# Side-chain swaps in a nanobody against a SarA/Rot regulator

The target is a Staphylococcus transcriptional regulator of the SarA/Rot family.

Target sequence: VKKFFRDTKKKFNLNYEEIYILNHILRSESNEISSKEIAKCSEFKPYYLTKALQKLEELELVSKKRSLEDERTVIVIVTDSQKANIHKLISELEEYIKN

Starting nanobody, numbered sequentially along the chain: QVQLQESGGGLVQAGGSLRLSCTTSGFTPALLADSWFRQAPGEEREFVGAIRIKSGSTDYADSVKGRFTISRDNAKNTFYLQMNSLKTEDTAVYYCAKSYGEDDVDDPDIYNNWGQGTQVTVSS

The predicted pose of the binder on its target:
Amino acid sequence: VKKFFRDTKKKFNLNYEEIYILNHILRSESNEISSKEIAKCSEFKPYYLTKALQKLEELELVSKKRSLEDERTVIVIVTDSQKANIHKLISELEEYIKN
Amino acid sequence: QVQLQESGGGLVQAGGSLRLSCTTSGFTPALLADSWFRQAPGEEREFVGAIRIKSGSTDYADSVKGRFTISRDNAKNTFYLQMNSLKTEDTAVYYCAKSYGEDDVDDPDIYNNWGQGTQVTVSS
Repeated sequence: VKKFFRDTKKKFNLNYEEIYILNHILRSESNEISSKEIAKCSEFKPYYLTKALQKLEELELVSKKRSLEDERTVIVIVTDSQKANIHKLISELEEYIKN
Repeated sequence: QVQLQESGGGLVQAGGSLRLSCTTSGFTPALLADSWFRQAPGEEREFVGAIRIKSGSTDYADSVKGRFTISRDNAKNTFYLQMNSLKTEDTAVYYCAKSYGEDDVDDPDIYNNWGQGTQVTVSS
């Protein structure tokens, strides 16, 4: 497990939290997902969730906005194009793991 | 999956120039570095140079520094290796590659997909 995430980080520049979030996005039917929902499902501590979302935005895989209802909550936004790109990236990662 | 195709290889006299192209298809947006490697018969694959996509900063192997230049054309999803002042030692199969990371760009292990290679032969 530890070797797997080290190899995946080296090859794909993604850690466990980032991969988890990307898979969560792919399973969702919505183009908007709250950080509160992700935190609840993953049980990630706020620091790790915030860092992962920031990196995914820097990679242009997602976008973020503040929730109008709760300014502490971030809304993760993905376009259809971004969701397709996430799918390609996760598929490539899955092929790597199989070999 | 990212697919890479090299072109522009061939036979050239020492002192001459060639420009290699690497065209990308099946793009994913998280790619951060473009690189060139080369492999001569019986040798290990050798780092030639890389360009970081966001900063534009470049690294080159000492053996090619000052003679080779990497550039990018975002509109064509293509990056290039301009090879000047070619030497017989530059004879090799040249490979392009793309990486999701931008640290340790000279490490072949950070590269996910490679092109099929294009032969460059420098005659004396």

All structures and binding effects described here come from computation, not from measurement.

## CDR1 and CDR3 against the target's helices

Q: The starting nanobody is the current lead. Its Pro29 rests on target Asn85, Asp107 forms a salt bridge with target Lys10, and Asn112 lies against target Lys11 and hydrogen-bonds to its backbone. How is complex formation affected by methionine in place of Pro29, tryptophan in place of Asp107 and tyrosine in place of Asn112?

A: It is predicted to be strongly disfavoured, and no reliable pose emerges. Trading two polar contacts for bulky rings may be responsible, though the swaps cannot be judged separately.

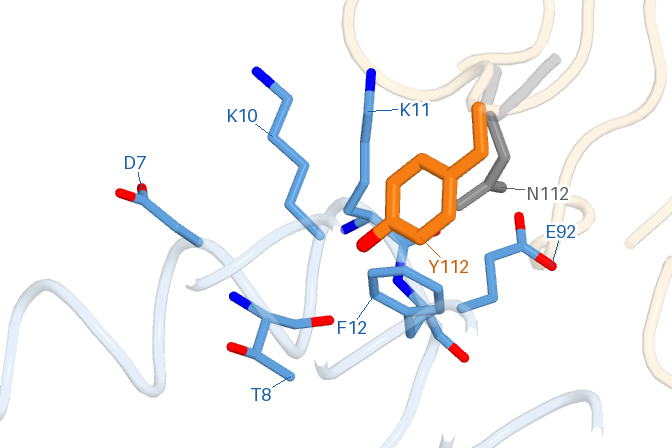
Tyrosine in place of Asn112, overlaid on the earlier pose near target Lys11 and Phe12, with the old side chain gray, the new one orange and target residues blue. In every panel, a dashed line is a polar contact in that particular model; the description keeps to bonds found in a majority of the models.

Q: Ala30 grazes target Leu59 and Leu61, Leu32 sits against target Leu59, and Gly101 brushes target Asn13. Does binding rise with lysine in place of Ala30, tryptophan in place of Leu32 and tyrosine in place of Gly101?

A: It doesn't; predicted binding falls sharply. All three side chains grow, so crowding is plausible, but the complex is too uncertain to show it.

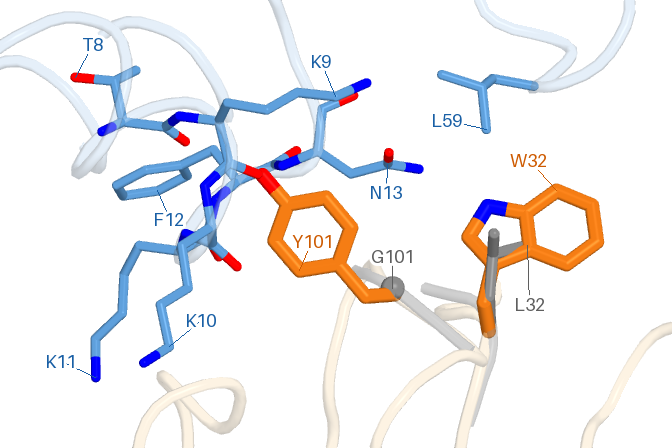
Tyrosine in place of Gly101 and tryptophan in place of Leu32, overlaid on the earlier pose near target Lys10, Asn13 and Leu59.

Q: Ala30 lies near target Leu59 and Leu61, while Asp109 pairs with target Lys10 and bonds through its backbone to target Lys11. With valine in place of Ala30 and tyrosine in place of Asp109, is binding tighter or looser?

A: Much looser, by prediction, with no dependable pose. Removing a negative charge beside the lysine may contribute.

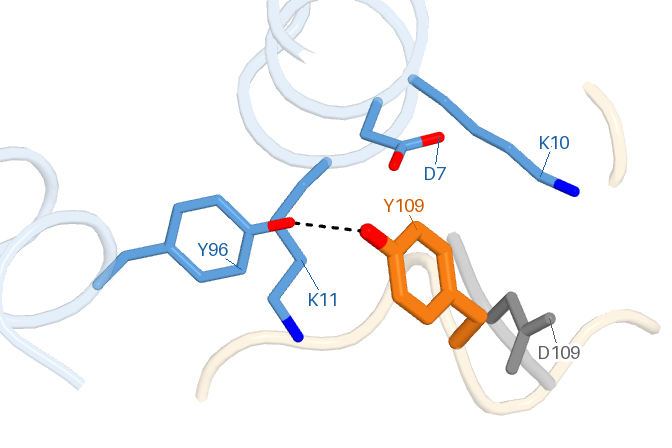
Tyrosine in place of Asp109, with target Asp7, Lys10, Lys11 and Tyr96.

Q: Ile110 leans on target Lys10, and the backbone of Tyr111 hydrogen-bonds to target Lys11. What happens to complex formation with serine in place of Ile110 and phenylalanine in place of Tyr111?

A: It is expected to be far less favourable, and the nanobody cannot be placed with confidence. Phenylalanine could keep a backbone bond, so suspicion falls more on serine, which offers little nonpolar surface to the lysine's carbon chain.

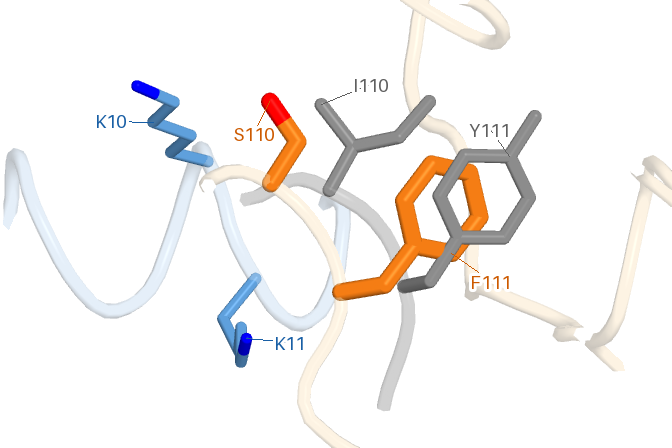
Serine in place of Ile110 and phenylalanine in place of Tyr111, overlaid on the earlier pose beside target Lys10 and Lys11.

Q: Phe27 makes glancing contact with target Asn85 and Lys88, as Ala30 does with target Leu59 and Leu61. Do tryptophan in place of Phe27 and leucine in place of Ala30 raise binding?

A: They don't; computed binding drops steeply, leaving no trustworthy pose. A light contact may not mean there is room for a larger side chain.

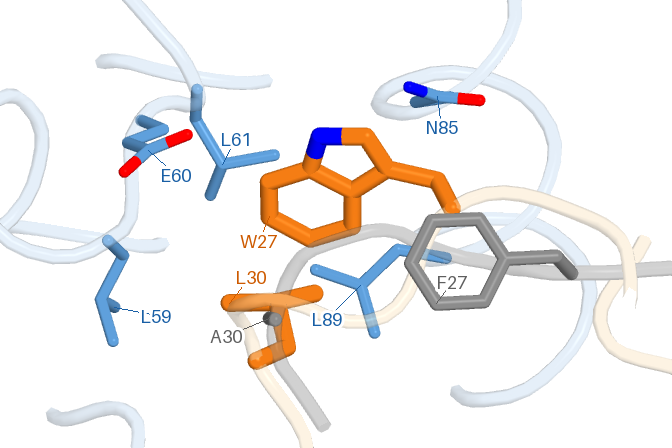
Leucine in place of Ala30 and tryptophan in place of Phe27, with target Leu59, Leu61, Asn85 and Leu89.

Q: Pro29 rests on target Asn85. Does a variant with only valine in place of Pro29 bind more tightly or more loosely than the current lead?

A: Neither; it is predicted to bind about as well, and the swap is not kept. Val29 meets the same asparagine, and Phe27 settles against target Asn85, Lys88 and Leu89 without evident benefit. One compact nonpolar residue seems able to replace another here.

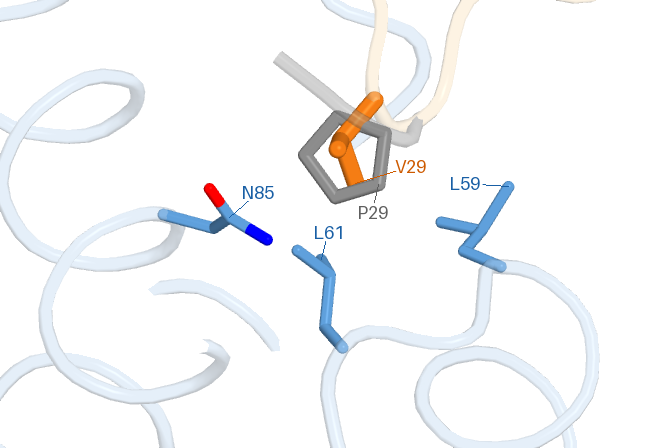
Valine in place of Pro29, with target Leu59, Leu61 and Asn85.

Q: Leu32 contacts target Leu59, Ile110 contacts target Lys10, and Asn113 hydrogen-bonds to target Glu92. How does complex formation respond to tyrosine in place of both Leu32 and Ile110, plus arginine in place of Asn113?

A: It is predicted to be heavily disfavoured. Rings may fit poorly where aliphatic side chains sat, but without a credible pose the cause stays open.

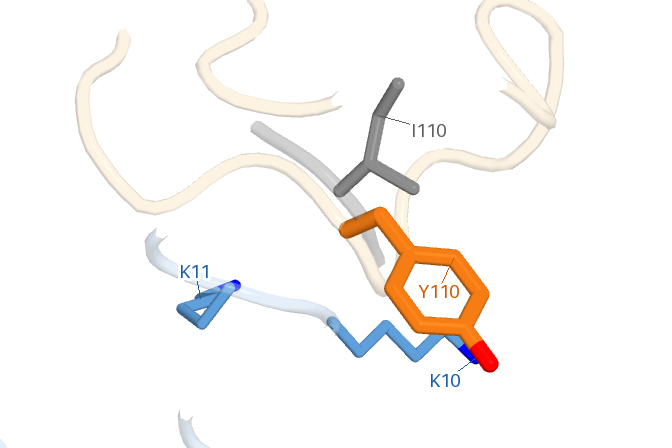
Tyrosine in place of Ile110, overlaid on the earlier pose beside target Lys10 and Lys11.

Q: Pro29 touches target Asn85, and Asn113 bonds to target Glu92. Is binding raised by leucine in place of Pro29 and aspartate in place of Asn113?

A: It isn't; modelled binding is far weaker and the pose is uncertain. Aspartate could repel the target's glutamate, and leucine may be too large for its site.

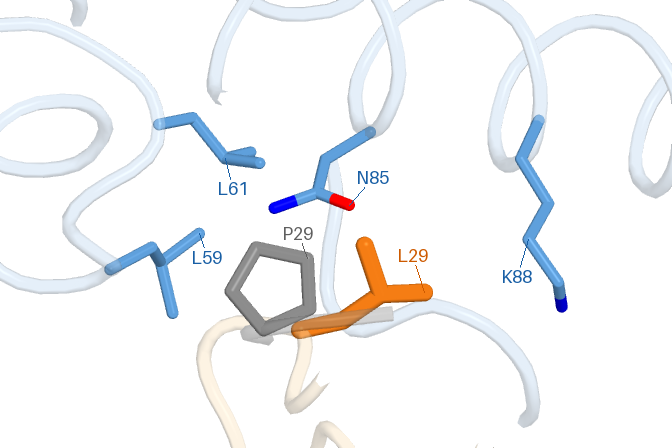
Leucine in place of Pro29, with target Leu59, Leu61, Asn85 and Lys88.

## Around target Lys10 to Asn13

Q: The current lead is still the starting nanobody, whose Gly101 only brushes target Asn13. Does asparagine in place of Gly101 make binding tighter or looser?

A: Tighter, by prediction, and this variant becomes the current lead. Asn101 hydrogen-bonds to the backbone of target Lys10. The gain belongs to this lone swap, probably because its short amide side chain reaches a partner that glycine cannot.

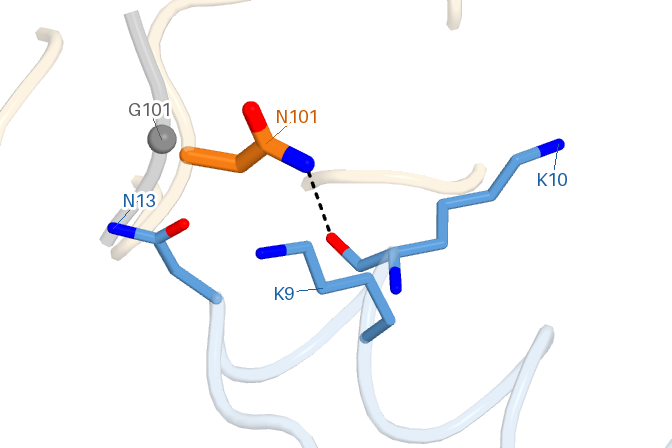
Asparagine in place of Gly101, with target Lys9, Lys10 and Asn13.

Q: Tyr100 nestles against target Phe12, Leu89 and Glu92, hydrogen-bonds to that glutamate, and bonds through its backbone to target Asn13. Tyr111's backbone bonds to target Lys11. What do serine in place of Tyr100 and glutamine in place of Tyr111 do to complex formation?

A: They are predicted to disfavour it greatly, and no clear pose remains. The likelier cause is the loss of Tyr100's ring, since serine cannot cover the same hydrophobic patch.

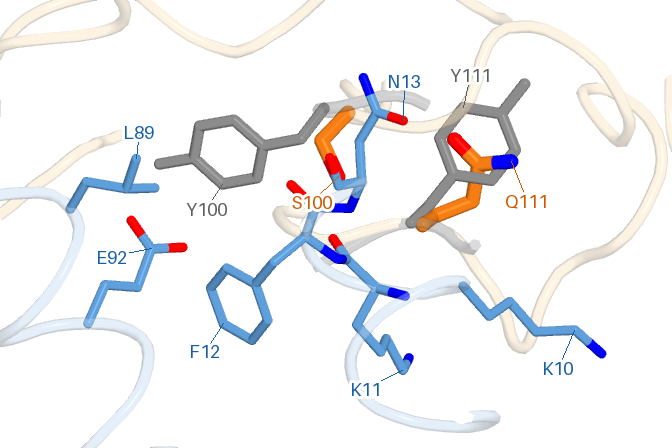
Serine in place of Tyr100 and glutamine in place of Tyr111, overlaid on the earlier pose near target Lys11, Phe12, Leu89 and Glu92.

Q: Ile110 lies against target Lys10. Does arginine in place of Ile110, on its own, raise binding?

A: It doesn't; it lowers predicted binding drastically, with no reliable placement. Arginine probably gives up a snug nonpolar fit while bringing positive charge toward the lysine. A need for that fit would also agree with the serine and tyrosine variants.

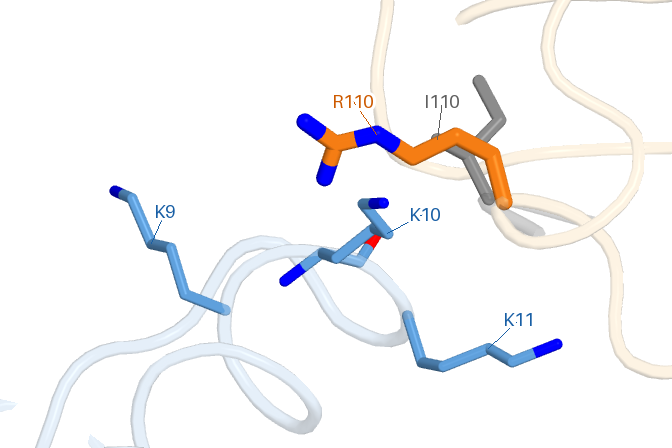
Arginine in place of Ile110, overlaid on the earlier pose beside target Lys9, Lys10 and Lys11.

Q: Pro29 sits on target Asn85, and Glu102 has no lasting contact with the target. With alanine in place of Pro29 and proline in place of Glu102, is binding tighter or looser?

A: It is computed to be tighter, and both swaps join Asn101 in the current lead. Ala29 still meets target Asn85, Pro102 just reaches target Asn13, and Tyr111 loses its backbone bond to target Lys11. These contacts do not explain the gain, though proline might stiffen CDR3.

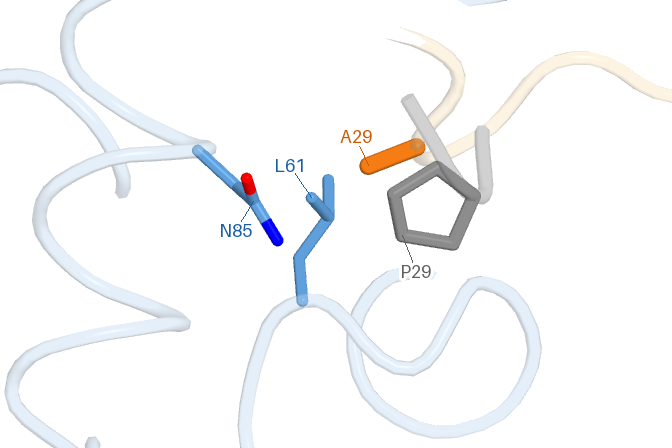
Alanine in place of Pro29, with target Leu61 and Asn85.

Q: Asn101 bonds to the backbone of target Lys10, while Asp109 pairs with that lysine's charge and bonds through its own backbone to target Lys11. How does complex formation fare with threonine in place of Asn101 and glutamate in place of Asp109?

A: It is predicted to be disfavoured. Thr101 loses the hydrogen bond and merely skims target Lys10 and Asn13. Glu109 keeps the backbone bond but not the salt bridge. Side-chain reach seems to matter even when polarity and charge are preserved.

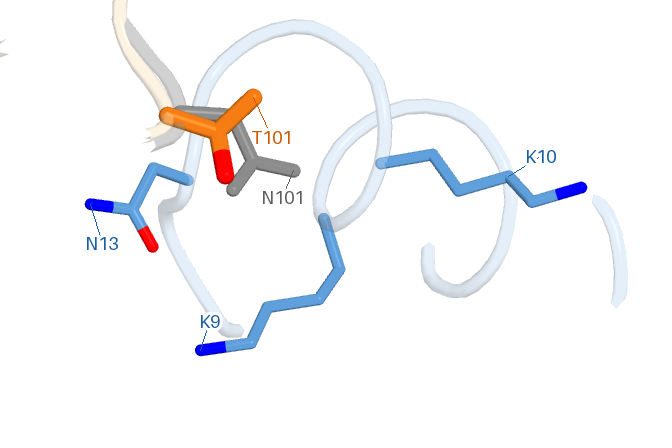
Threonine in place of Asn101, with target Lys9, Lys10 and Asn13.

Q: Ala30 grazes target Leu59, Leu61 and Leu89, Pro102 brushes target Asn13, and Asn112 rests on target Lys11 and bonds to its backbone. Does binding rise with serine in place of Ala30, glycine in place of Pro102 and alanine in place of Asn112?

A: It doesn't; it is expected to fall a long way. Ser30 keeps the same light contacts, Gly102 has no steady one, and Ala112 touches target Lys11 without the hydrogen bond, although Tyr111 regains its own. The missing amide and a floppier loop may both contribute.

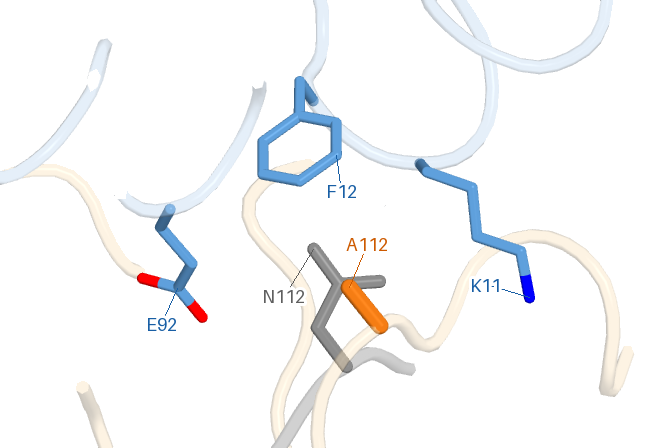
Alanine in place of Asn112, with target Lys11, Phe12 and Glu92.

Q: Ala30 again starts beside the three target leucines, and Asn112 is bonded to target Lys11. Is binding tighter or looser with glycine in place of Ala30 and alanine in place of Asn112?

A: Far looser, by prediction, with no convincing pose. Two poor variants now share Ala112, which suggests that the asparagine's hydrogen bond matters, although neither isolates it.

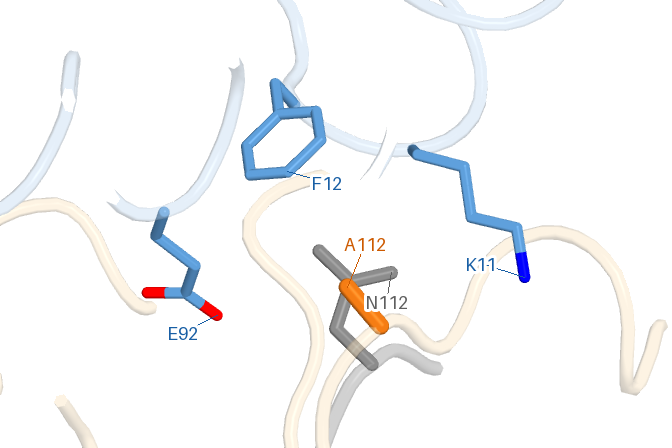
Alanine in place of Asn112, beside target Lys11, Phe12 and Glu92.

Q: Asp107 forms a salt bridge with target Lys10, and Ile110 presses on the same residue. What is the effect on complex formation of arginine in place of Asp107 and alanine in place of Ile110?

A: It is predicted to be strongly disfavoured. Arg107 puts a positive charge near the lysine, and Ala110 hardly reaches it. Attraction has probably turned to repulsion, with less nonpolar contact to offset it.

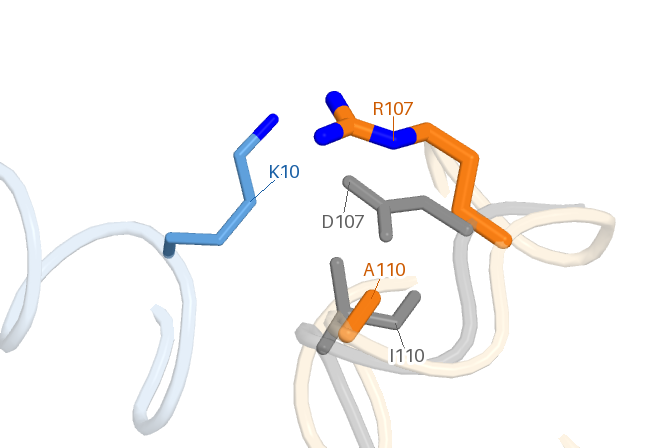
Alanine in place of Ile110 and arginine in place of Asp107, with target Lys10.

## Around target Glu58 to Leu61 and Asn85 to Glu92

Q: In the current lead, Phe27 lies against target Asn85, Lys88 and Leu89, Ala29 rests on target Asn85, and Asn113 now only grazes target Glu92. Do serine in place of Phe27, valine in place of Ala29 and histidine in place of Asn113 raise binding?

A: They do, according to the prediction, and all three are carried forward. Ser27 hydrogen-bonds to target Asn85, Val29 contacts target Leu61 and Asn85, and His113 hydrogen-bonds to target Glu92. Ala30 also settles onto target Leu59, and Tyr111 recovers its backbone bond to target Lys11. CDR1 may sit closer without the ring, but no single swap can be credited.

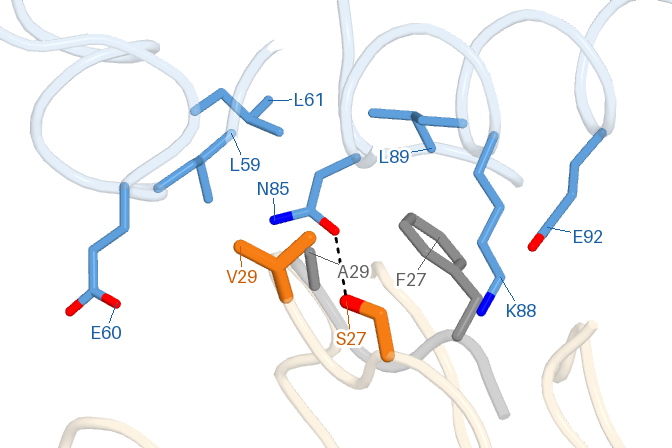
Serine in place of Phe27 and valine in place of Ala29, with target Leu61, Asn85, Lys88 and Leu89.

Q: Lys54 in CDR2 bonds to the backbone of target Glu58, and Asn101 to that of target Lys10. Asp109 now keeps just its own backbone bond to target Lys11. Is binding tighter or looser with valine in place of Lys54, glutamine in place of Asn101 and tryptophan in place of Asp109?

A: It is modelled as much looser, and the pose is unresolved. Valine's side chain cannot hydrogen-bond, glutamine may overreach and tryptophan may crowd its neighbours, so any of them could be responsible.

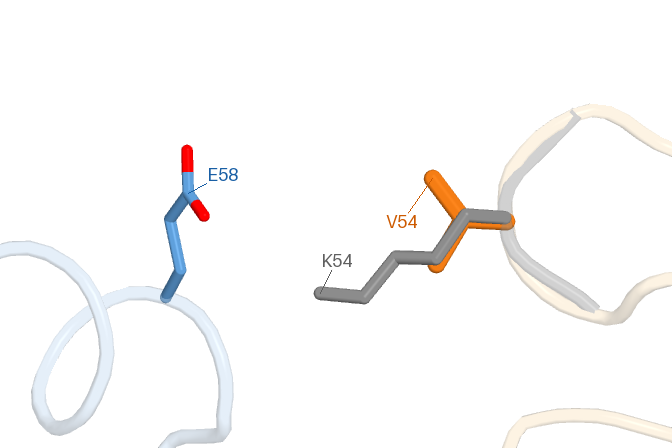
Valine in place of Lys54, overlaid on the earlier pose beside target Glu58.

Q: Gly26 has no steady target partner, and Val29 touches target Leu61 and Asn85. Tyr100 covers target Phe12, Leu89 and Glu92, bonding to target Asn13 and Glu92. How is complex formation affected by aspartate in place of Gly26, leucine in place of Val29 and histidine in place of Tyr100?

A: It is predicted to be far less favourable. Asp26 gains a salt bridge with target Lys88, and His113 leans on target Glu92. However, Leu29 loses target Leu61, and His100 keeps tyrosine's contacts except the backbone bond to target Asn13. The hydrogen bonds of Ser27 and Lys54 vanish, as does Ala30's packing against target Leu59. The loops seem to shift, at a cost that the new salt bridge does not repay.

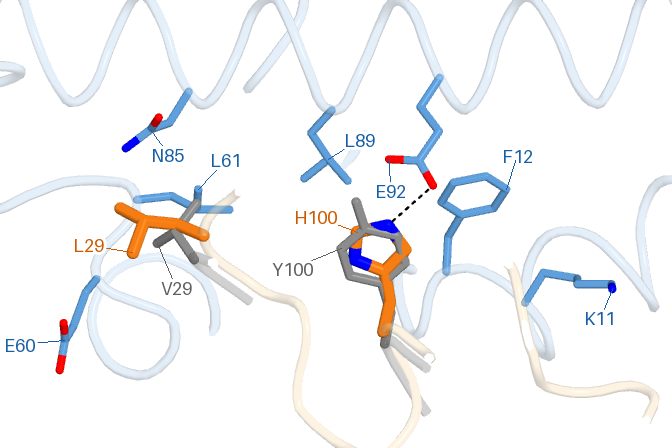
Histidine in place of Tyr100 and leucine in place of Val29, with target Phe12, Leu61, Asn85, Leu89 and Glu92.

## The whole interface

The best design overall differs from the start by Ser27, Val29, Asn101, Pro102 and His113. It is predicted to bind far better than the starting nanobody, and its interface is modelled with moderate confidence.

Final sequence: QVQLQESGGGLVQAGGSLRLSCTTSGSTVALLADSWFRQAPGEEREFVGAIRIKSGSTDYADSVKGRFTISRDNAKNTFYLQMNSLKTEDTAVYYCAKSYNPDDVDDPDIYNHWGQGTQVTVSS

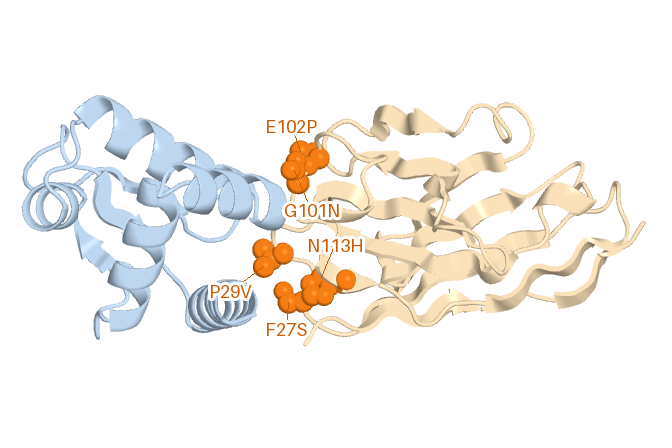
The whole final complex, with the target pale blue, the nanobody pale orange and the side chains that differ from the start as orange spheres.

The predictions favour a CDR3 that surrounds target Lys10 with a negative charge at nanobody position 107, a branched nonpolar side chain at 110 and a short amide at 101 to reach the backbone. Single swaps support Asn101 and Ile110, while most other preferences are inferred from combined changes. Asn112 and the backbones of Asp109 and Tyr111 hold target Lys11. Tyr100 supplies a ring for target Phe12 and Leu89, and joins His113 in hydrogen-bonding to target Glu92.

In CDR1, the predictions favour modest side chains: serine at 27 for target Asn85, and nonpolar Val29, Ala30 and Leu32 for the patch formed by target Leu59 and Leu61. In CDR2, Lys54 offers a long hydrogen-bond donor to the backbone of target Glu58. The predictions weigh against positive charge near target Lys10, bulky replacements at nanobody positions 29, 30 and 32, and swaps that give up the tyrosine at 100 or the asparagines at 101 and 112.